# Changes to a nanobody against ribose 5-phosphate isomerase B

The target was ribose 5-phosphate isomerase B from Bacillota, an enzyme that interconverts ribose 5-phosphate and ribulose 5-phosphate. The site was a largely helical surface with adjoining loops.

Target sequence: MKIYIGSDHGGVELKKDIIQYLQDENIEVENLGVDTTDSIDYPDKAVEVSYAVLNSDDKDARGILICGTGIGMSISANKIEGIRAALVTDCYSARMAKEHNNANVITLGARTLGNELAKEIVKNYLSVEFLGGRHANRVDKIDHIMTDSNAD

Starting nanobody: QVQLVESGGGLVQPGGSLRLSCAASGIDFSYSLGGWYRQAPGKQRELVARSIGRRNAKYADSVKGRFTISRDNDKSTVYLQMNSLKPEDTAVYYCNINALSTGTGELTNSWGQGTQVTVSS

Structure prediction before any mutation:
């Protein structure tokens, strides 16, 4: 399992804590920045992490995007075809995001979550796999929304 | 500066095969998605194939099962394998890549100059 992680300037410290947690658990993580307090455009970071997930050699690659509330990251990542980004605020939703909805990205709010809760959310998200079955039909519908309405 | 160089076009008989290549520079290719479009004379440019990452792609109905998009990260190149070519596949084929520029770090949408594919007996 390979993890791609990124943040805007407001998520730098939480991102560092999560990277340390993943490294302590021997989980391969690629840090896509930012690593400074300089302001950046969070949609560009959402694109970078999302493209890394989609292009990864690892079939179970997952992304973690962090901003102030996680909302902007979720909205941005979900514009990208093939991405299913879930804004998660609790451990149950973190598991369901993967098990039921096959989320390949989660988003976290650095201003809305304590560090320990955020790490538990990540632990729970990474501890589960997509269940398939009846959930696969609905995920297929999600994945094809843009195909039917897109101005190609 | 982002540059796309297309090659592999030409004249081919019906039923033949061609492989188009699009070599990219000035982008971080690991964080890019590529696609192919075509434009026949007097018609609008249309999607042929677009990558949705390493494992998934979208194809126009008219080419599904005959054309395959792929990529080589080491060569920073996107490919279009075209099999069972038909006269109606005659068009200028354009490479399109969405990527972050290595120079500015901004999201870009870049197009090649196009390569002619002609299918006739």
């Amino acid at each position: 399992m390979k993890i791609y992680i990124g943040s805007d300037h407001g998520g730098v410290e939480l991102k560092k804590d999560i990277i340390q947690y993943l490294q302590d658990e021997n989980i391969e993580v690629e840090n896509l920045g930012v690593d400074t307090t300089d302001s950046i455009d969070y949609p560009d970071k959402a694109v970078e992490v999302s493209y890394a997930v989609l292009n990864s050699d690892d079939k179970d690659a997952r992304g973690i995007l962090i901003c102030g509330t996680g909302i902007g990251m979720s909205i941005s990542a979900n514009k990208i075809e093939g991405i299913r980004a879930a804004l998660v605020t609790d451990c149950y939703s973190a598991r369901m995001a993967k098990e039921h909805n096959n989320a390949n990205v989660i988003t976290l709010g650095a201003r809305t979550l304590g560090n320990e809760l955020a790490k538990e959310i990540v632990k729970n998200y990474l501890s589960v796999e997509f269940l398939g079955g009846r959930h696969a039909n609905r995920v297929d519908k999600i994945d094809h929304i843009m195909t039917d309405s897109n101005a190609d | 500066q982002v540059q796309l160089v297309e090659s592999g076009g030409g004249l081919v008989q019906p039923g033949g095969s061609l492989r188009l290549s699009c070599a990219a520079s000035g982008i971080d290719f690991s964080y890019s998605l590529g696609g192919w479009y075509r434009q026949a004379p007097g018609k609008q440019r249309e999607l042929v194939a677009r990558s949705i990452g390493r494992r998934n792609a979208k194809y126009a109905d008219s080419v599904k099962g005959r054309f395959t998009i792929s990529r080589d990260n080491d060569k920073s190149t996107v490919y279009l394998q075209m099999n069972s070519l038909k006269p109606e596949d005659t068009a200028v084929y354009y490479c399109n890549i969405n990527a972050l520029s290595t120079g500015t770090g901004e999201l870009t949408n870049s197009w090649g100059q196009g390569t002619q594919v002609t299918v006739s007996s």

On the target, a helix carried Asp44, Val47, Glu48, Tyr51, Ala52, Leu54 and Asn55. A strand supplied Glu30, and loops supplied Leu32, Ser56, Asp57, Lys59 and Ile80 through Gly82. The binder met this surface with its variable loops, CDR1, CDR2 and CDR3. Numbering is sequential along each chain rather than by an antibody scheme.

All structures, and all judgments of whether a change strengthened, weakened or preserved binding, were computed rather than measured. Each variant was made from the running best, initially the starting nanobody, and compared with it.

## G105D

In the presence of G105D, predicted binding was greatly diminished. The binder's Gly105, in CDR3, had only grazed target Asp44. The variant could not be placed reliably on the target, so its contacts were unknown, but repulsion between the neighboring aspartates was a plausible cause. The change was dropped.

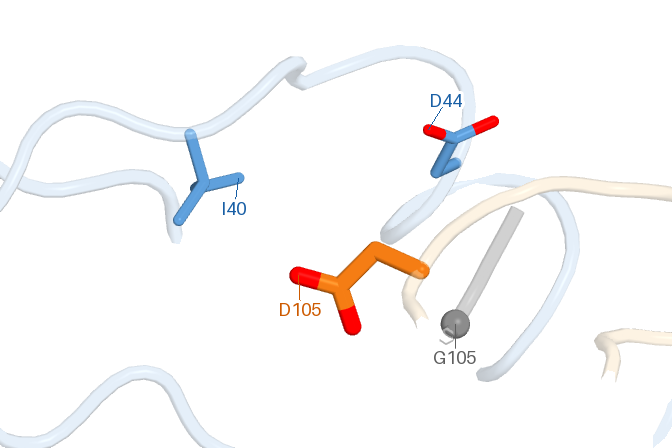
G105D laid onto the earlier design's pose near target Ile40 and Asp44, with the old side chain gray, the new one orange and target residues blue. In every panel, a dashed line is a polar contact in that particular model; the text goes by what most predictions agree on, which may be fewer bonds.

## L33Y and G105I

With L33Y and G105I swapped in, the nanobody ended up a weaker predicted binder. In CDR1, Leu33 had rested against target Tyr51. Tyrosine kept that contact, reached target Leu54 and hydrogen-bonded to the backbone of target Glu81, while the binder's Ile105 merely brushed target Glu48. These added contacts did not explain the loss, and neither change could be blamed alone. Both were dropped.

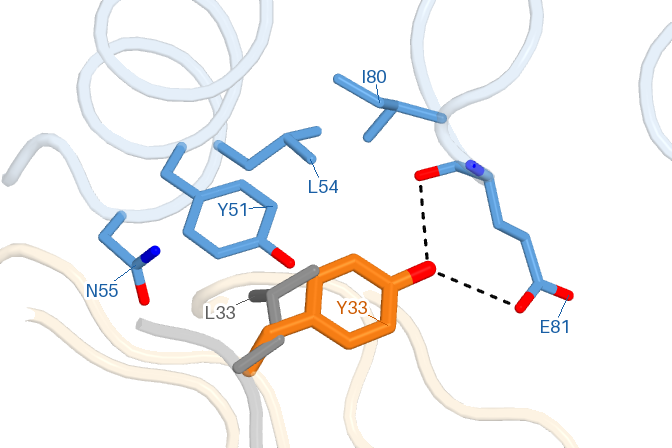
L33Y with target Tyr51, Leu54, Asn55, Ile80 and Glu81.

## R50F and N98D

The affinity of the R50F and N98D variant was estimated to be far lower than that of the running best. Arg50 in CDR2 had formed a salt bridge with target Glu81, which phenylalanine cannot do, and Asn98 in CDR3 had lightly touched target Tyr51. No dependable bound arrangement emerged. Both changes made the binder more negative, which may have suited this acidic site poorly, and neither was kept.

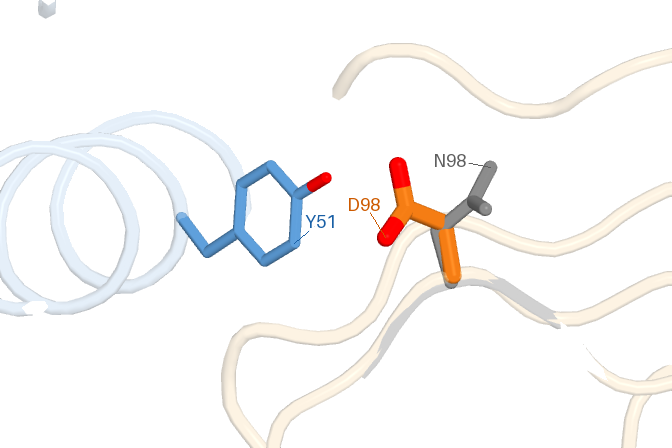
N98D laid onto the earlier design's pose beside target Tyr51.

## G53Y

On this prediction, G53Y would make binding much weaker. Gly53 in CDR2 had lain just against target Leu54 and Asn55, and the variant had no trustworthy docked position. A large, rigid ring may have crowded the end of the target helix or distorted the binder's loop. Glycine stayed.

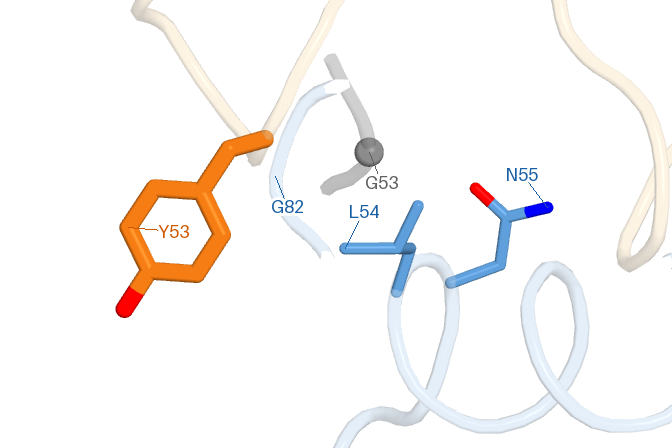
G53Y with target Leu54, Asn55 and Gly82.

## G53S and L100Y

In the presence of G53S and L100Y, modelled binding fell sharply. Leu100 in CDR3 had leaned on target Glu48, while the binder's Gly53 had sat by the end of the helix. The variant's placement was too uncertain to reveal new contacts. Tyrosine may have been too bulky at position 100, but its effect could not be separated from the serine's. Both were discarded.

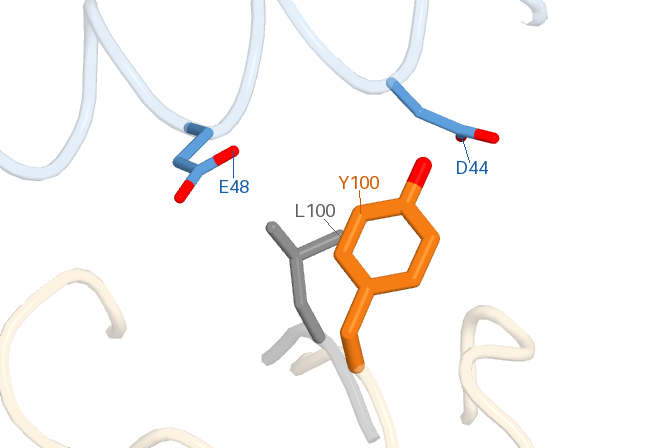
L100Y laid onto the earlier design's pose near target Asp44 and Glu48.

## S30T and Y31G

Swapping in S30T and Y31G left a far weaker predicted binder. In CDR1, Ser30 had made a backbone hydrogen bond to target Asn55. The binder's Tyr31 had hydrogen-bonded to target Glu30 and nestled against target Leu32, Glu48 and Ala52. The variant gave no convincing complex. Losing both ring and hydroxyl was the likelier cause, although Y31G was not tested alone. The starting design remained the running best.

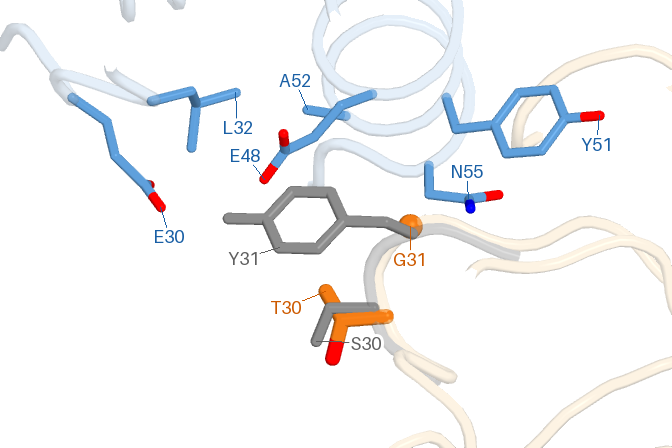
Y31G and S30T laid onto the earlier design's pose, with target Glu30, Leu32, Glu48, Tyr51, Ala52 and Asn55.

## E106R

The E106R variant's affinity was estimated to be higher than that of the running best. Glu106 in CDR3 had made no lasting contact, whereas arginine skimmed target Ser39, Asp41 and Asp44. Charges interact without close packing, so reversing a negative charge near these aspartates probably eased repulsion. The gain came even though the binder's Tyr31 lost contact with target Glu48 and its Asp28 came near that same acid. This variant became the running best.

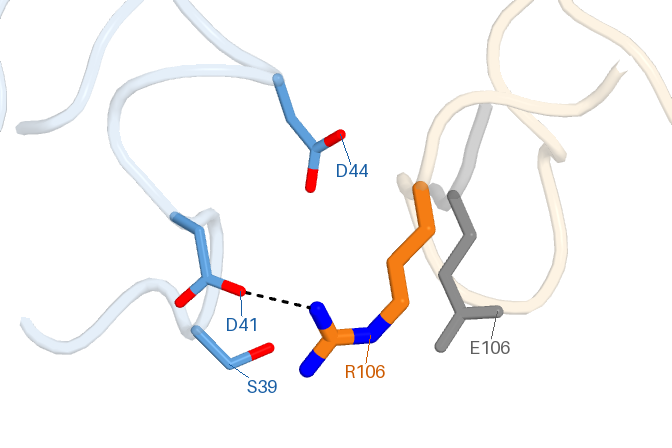
E106R with target Ser39, Asp41 and Asp44.

## N98Y and L100M

On this prediction, N98Y with L100M would make binding weaker. Before and after, binder position 98 lay against target Tyr51, and position 100 against target Asp44 and Glu48. However, the binder's Leu107 lost a backbone hydrogen bond to target Asp44, suggesting that one or both new side chains had shifted CDR3. Neither was carried forward.

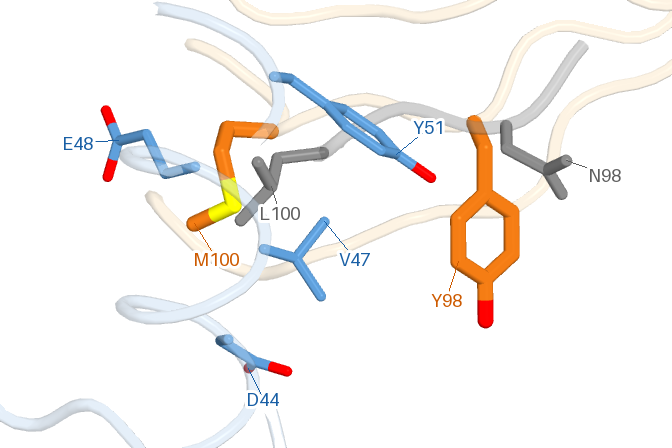
L100M and N98Y with target Asp44, Val47, Glu48 and Tyr51.

## R55D

In the presence of R55D, computed binding appeared unaffected. Arg55 in CDR2 had hydrogen-bonded to the backbone of target Ser56 and lain along target Lys59. Aspartate kept only a faint contact with the lysine. Either arginine's contacts were worth little, or removing a positive charge near the lysine offset their loss. Arg55 was retained.

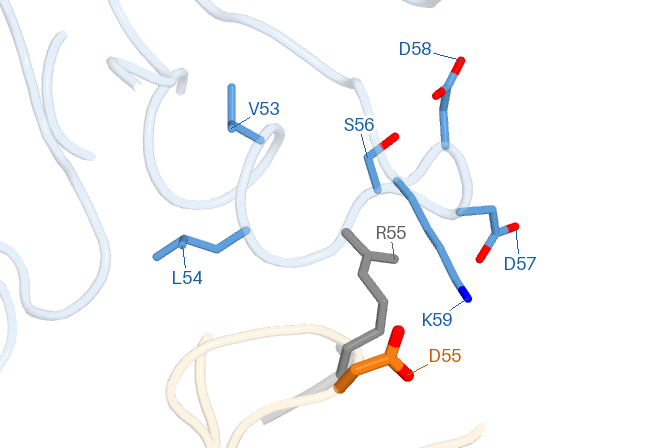
R55D with target Val53, Leu54 and Ser56 through Lys59.

## S30R and L100I

With S30R and L100I swapped in, the nanobody ended up a stronger predicted binder. In the running best, Ser30 had only grazed target Asn55, whereas Arg30 made a backbone hydrogen bond to it. The binder's Ile100 sat against target Asp44 and Glu48, as leucine had. Elsewhere, binder Tyr31 regained target Glu48, and binder Lys58 gained packing and a salt bridge with target Glu81.

Extra positive charge and a differently branched side chain may have seated the binder better, but the credit could not be divided. Both changes joined E106R in the running best.

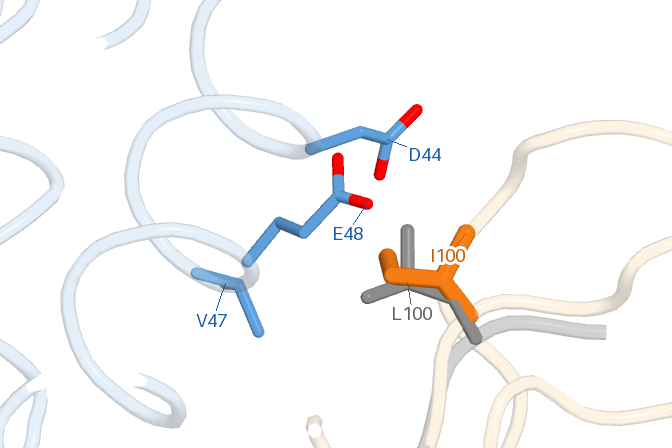
L100I with target Asp44, Val47 and Glu48.

## N98D

The N98D variant's affinity was estimated to be lower than that of the running best. Both asparagine and aspartate rested on target Tyr51, though the binder's Lys58 lost a contact with target Asp148. Because the two side chains have nearly the same shape, the likely cost was bringing a negative charge against an aromatic ring on an acidic surface. Asn98 stayed.

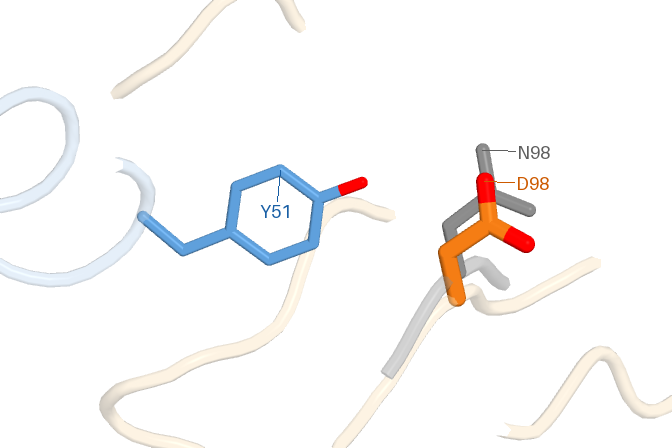
N98D beside target Tyr51.

## I52F

On this prediction, I52F would make binding weaker. Ile52 in CDR2 had pressed against target Glu81. Phenylalanine did too, but the binder's Lys58 lost its own packing there. The larger ring may have displaced a neighbor while adding nothing useful. The change was dropped.

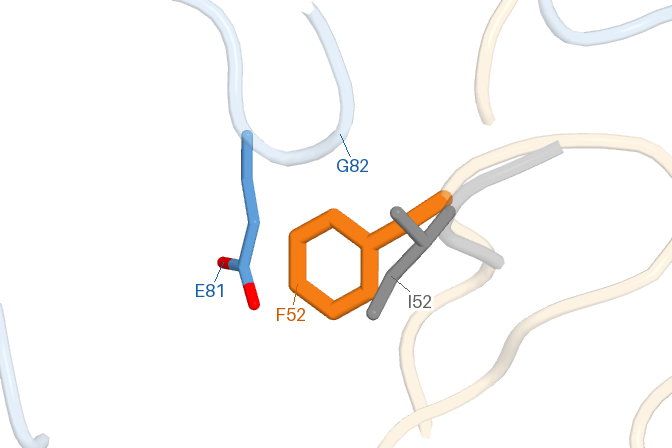
I52F with target Glu81 and Gly82.

## R30T and G53Y

In the presence of R30T and G53Y, predicted binding was severely diminished. The binder's Arg30 had made a backbone hydrogen bond to target Asn55, and its Gly53 had brushed target Leu54 and Asn55. The variant could not be positioned with confidence. Since G53Y alone had already caused a large drop, it was probably sufficient here, leaving the effect of R30T unknown. Neither was kept.

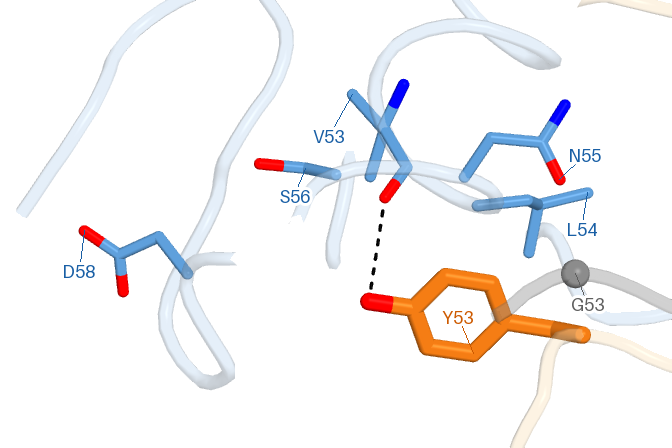
G53Y with target Val53, Leu54, Asn55, Ser56 and Asp58.

## R55N and R106S

With R55N and R106S swapped in, the nanobody was expected to bind much like the running best. Binder position 55 lost its hydrogen bonds to the backbone of target Ser56 and Asp57, along with its contact with target Lys59. The binder's Arg106 had by now formed a salt bridge with target Asp41, whereas serine only skimmed target Asp44.

That these losses were tolerated suggested E106R had helped mainly by removing glutamate, although the paired change left room for doubt. The running best kept both arginines.

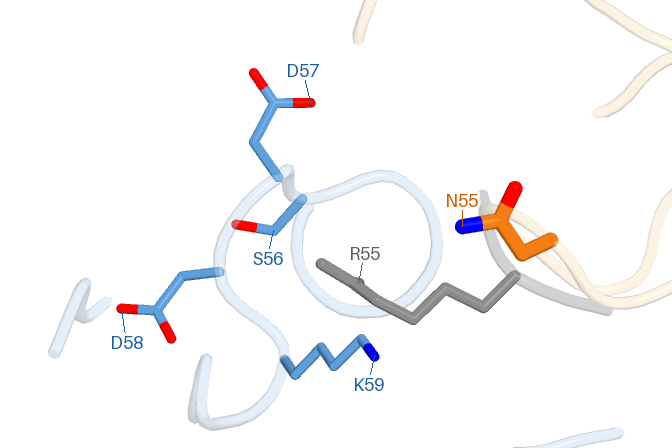
R55N with target Ser56, Asp57, Asp58 and Lys59.

## I52N

The I52N variant's affinity was estimated to be close to that of the running best. Asparagine preserved isoleucine's contact with target Glu81 and added a hydrogen bond to its backbone, while the binder's Lys58 lost packing against target Glu81 and Asp148. A new hydrogen bond often just replaces one made with water, and here gains and losses may have cancelled. Ile52 stayed.

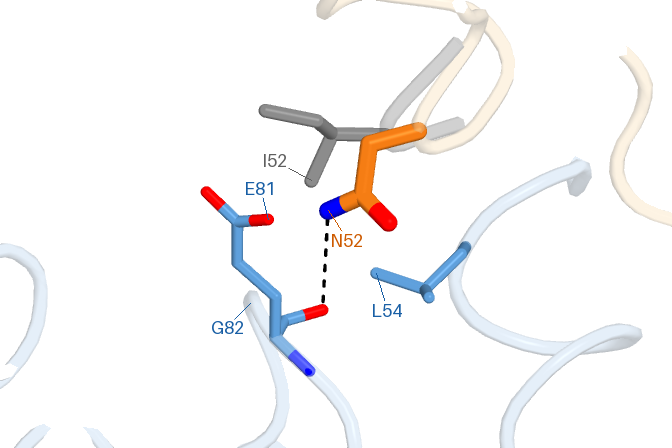
I52N with target Leu54, Glu81 and Gly82.

## L33R

On this prediction, L33R would make binding stronger. Like leucine, the binder's Arg33 lay against target Tyr51, but it also reached target Glu81 and hydrogen-bonded to its backbone. The gain came despite the loss of binder Lys58's packing on target Glu81 and binder Leu107's backbone hydrogen bond to target Asp44.

Tyrosine at position 33 had also bonded to that backbone, in a variant that fared worse but included G105I. Arginine's advantage may therefore have been its positive tip, on a flexible stem, near an aromatic ring and an acid. L33R was carried forward.

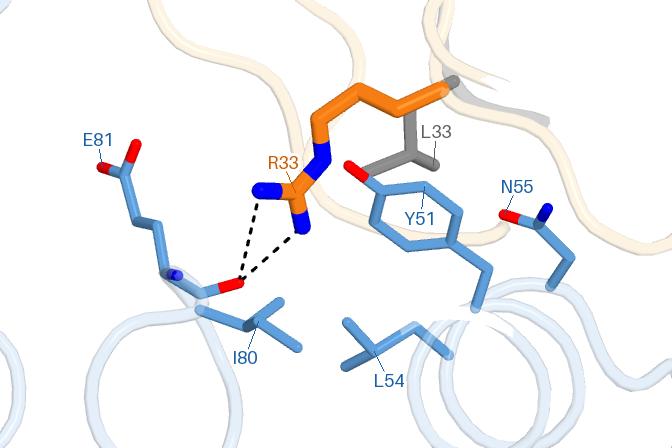
L33R with target Tyr51, Leu54, Asn55, Ile80 and Glu81.

## G53N

In the presence of G53N, modelled binding appeared unaffected. Where glycine had made only glancing contact with target Leu54 and Asn55, asparagine settled against Leu54, and the binder's Leu107 recovered its backbone hydrogen bond to target Asp44. Position 53 thus did not strictly require glycine, and tyrosine's problem had more likely been its bulk. The change was not adopted.

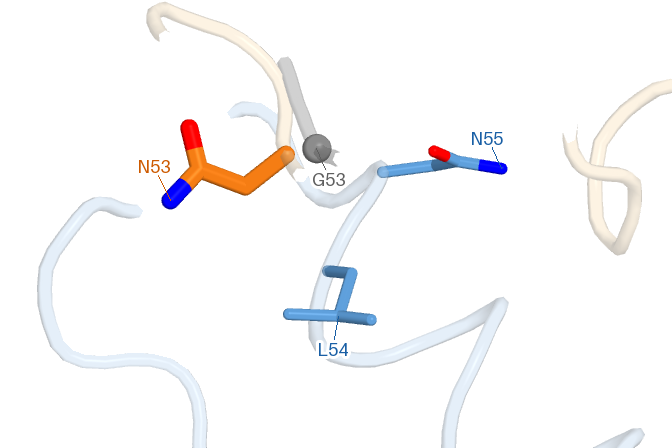
G53N with target Leu54 and Asn55.

## The final design

The overall best design carried S30R, L33R, L100I and E106R. It was predicted to bind far better than the starting nanobody, and its interface was modelled with confidence.

Final sequence: QVQLVESGGGLVQPGGSLRLSCAASGIDFRYSRGGWYRQAPGKQRELVARSIGRRNAKYADSVKGRFTISRDNDKSTVYLQMNSLKPEDTAVYYCNINAISTGTGRLTNSWGQGTQVTVSS

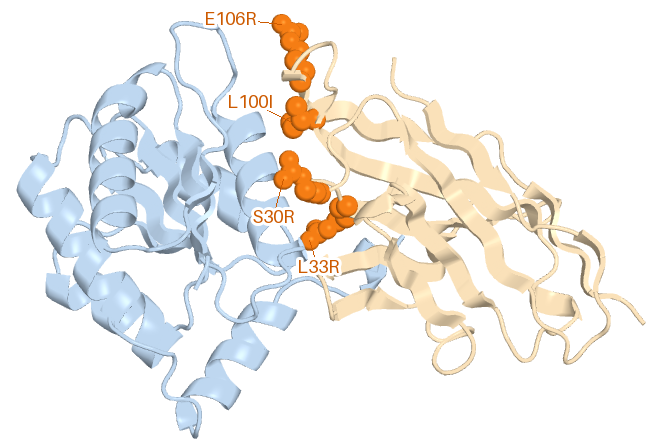
The whole final complex, with the target pale blue, the binder pale orange and side chains that differ from the start shown as orange spheres.

## What this target wants from a binder

The predictions favored a CDR1 that combined packing with positive charge. The binder's Tyr31 covered target Leu32, Glu48 and Ala52 and hydrogen-bonded to target Glu30. Binder Arg30 formed a salt bridge with that glutamate and, like binder Ser32, made a backbone hydrogen bond to target Asn55. Arginine at position 33 spanned target Tyr51 and Glu81.

In CDR2, the favored design paired Arg50 with target Glu81 and Arg54 with target Asp57, though neither arginine was tested in isolation. Position 52 accepted isoleucine or asparagine, position 53 accepted glycine or asparagine, and position 55 was permissive. In CDR3, the predictions favored neutral Asn98 against target Tyr51, aliphatic side chains at positions 100 and 107 along the helix, and a non-acidic residue at 106.

They argued against acids at binder positions 98, 105 and 106, and against aromatic rings at 52 and 53. Paired changes also cast suspicion on removing Tyr31 or Arg50 and on placing tyrosine at 100. Overall, suitable size and a charge compatible with the nearby target acids were better guides to predicted binding than added contacts alone.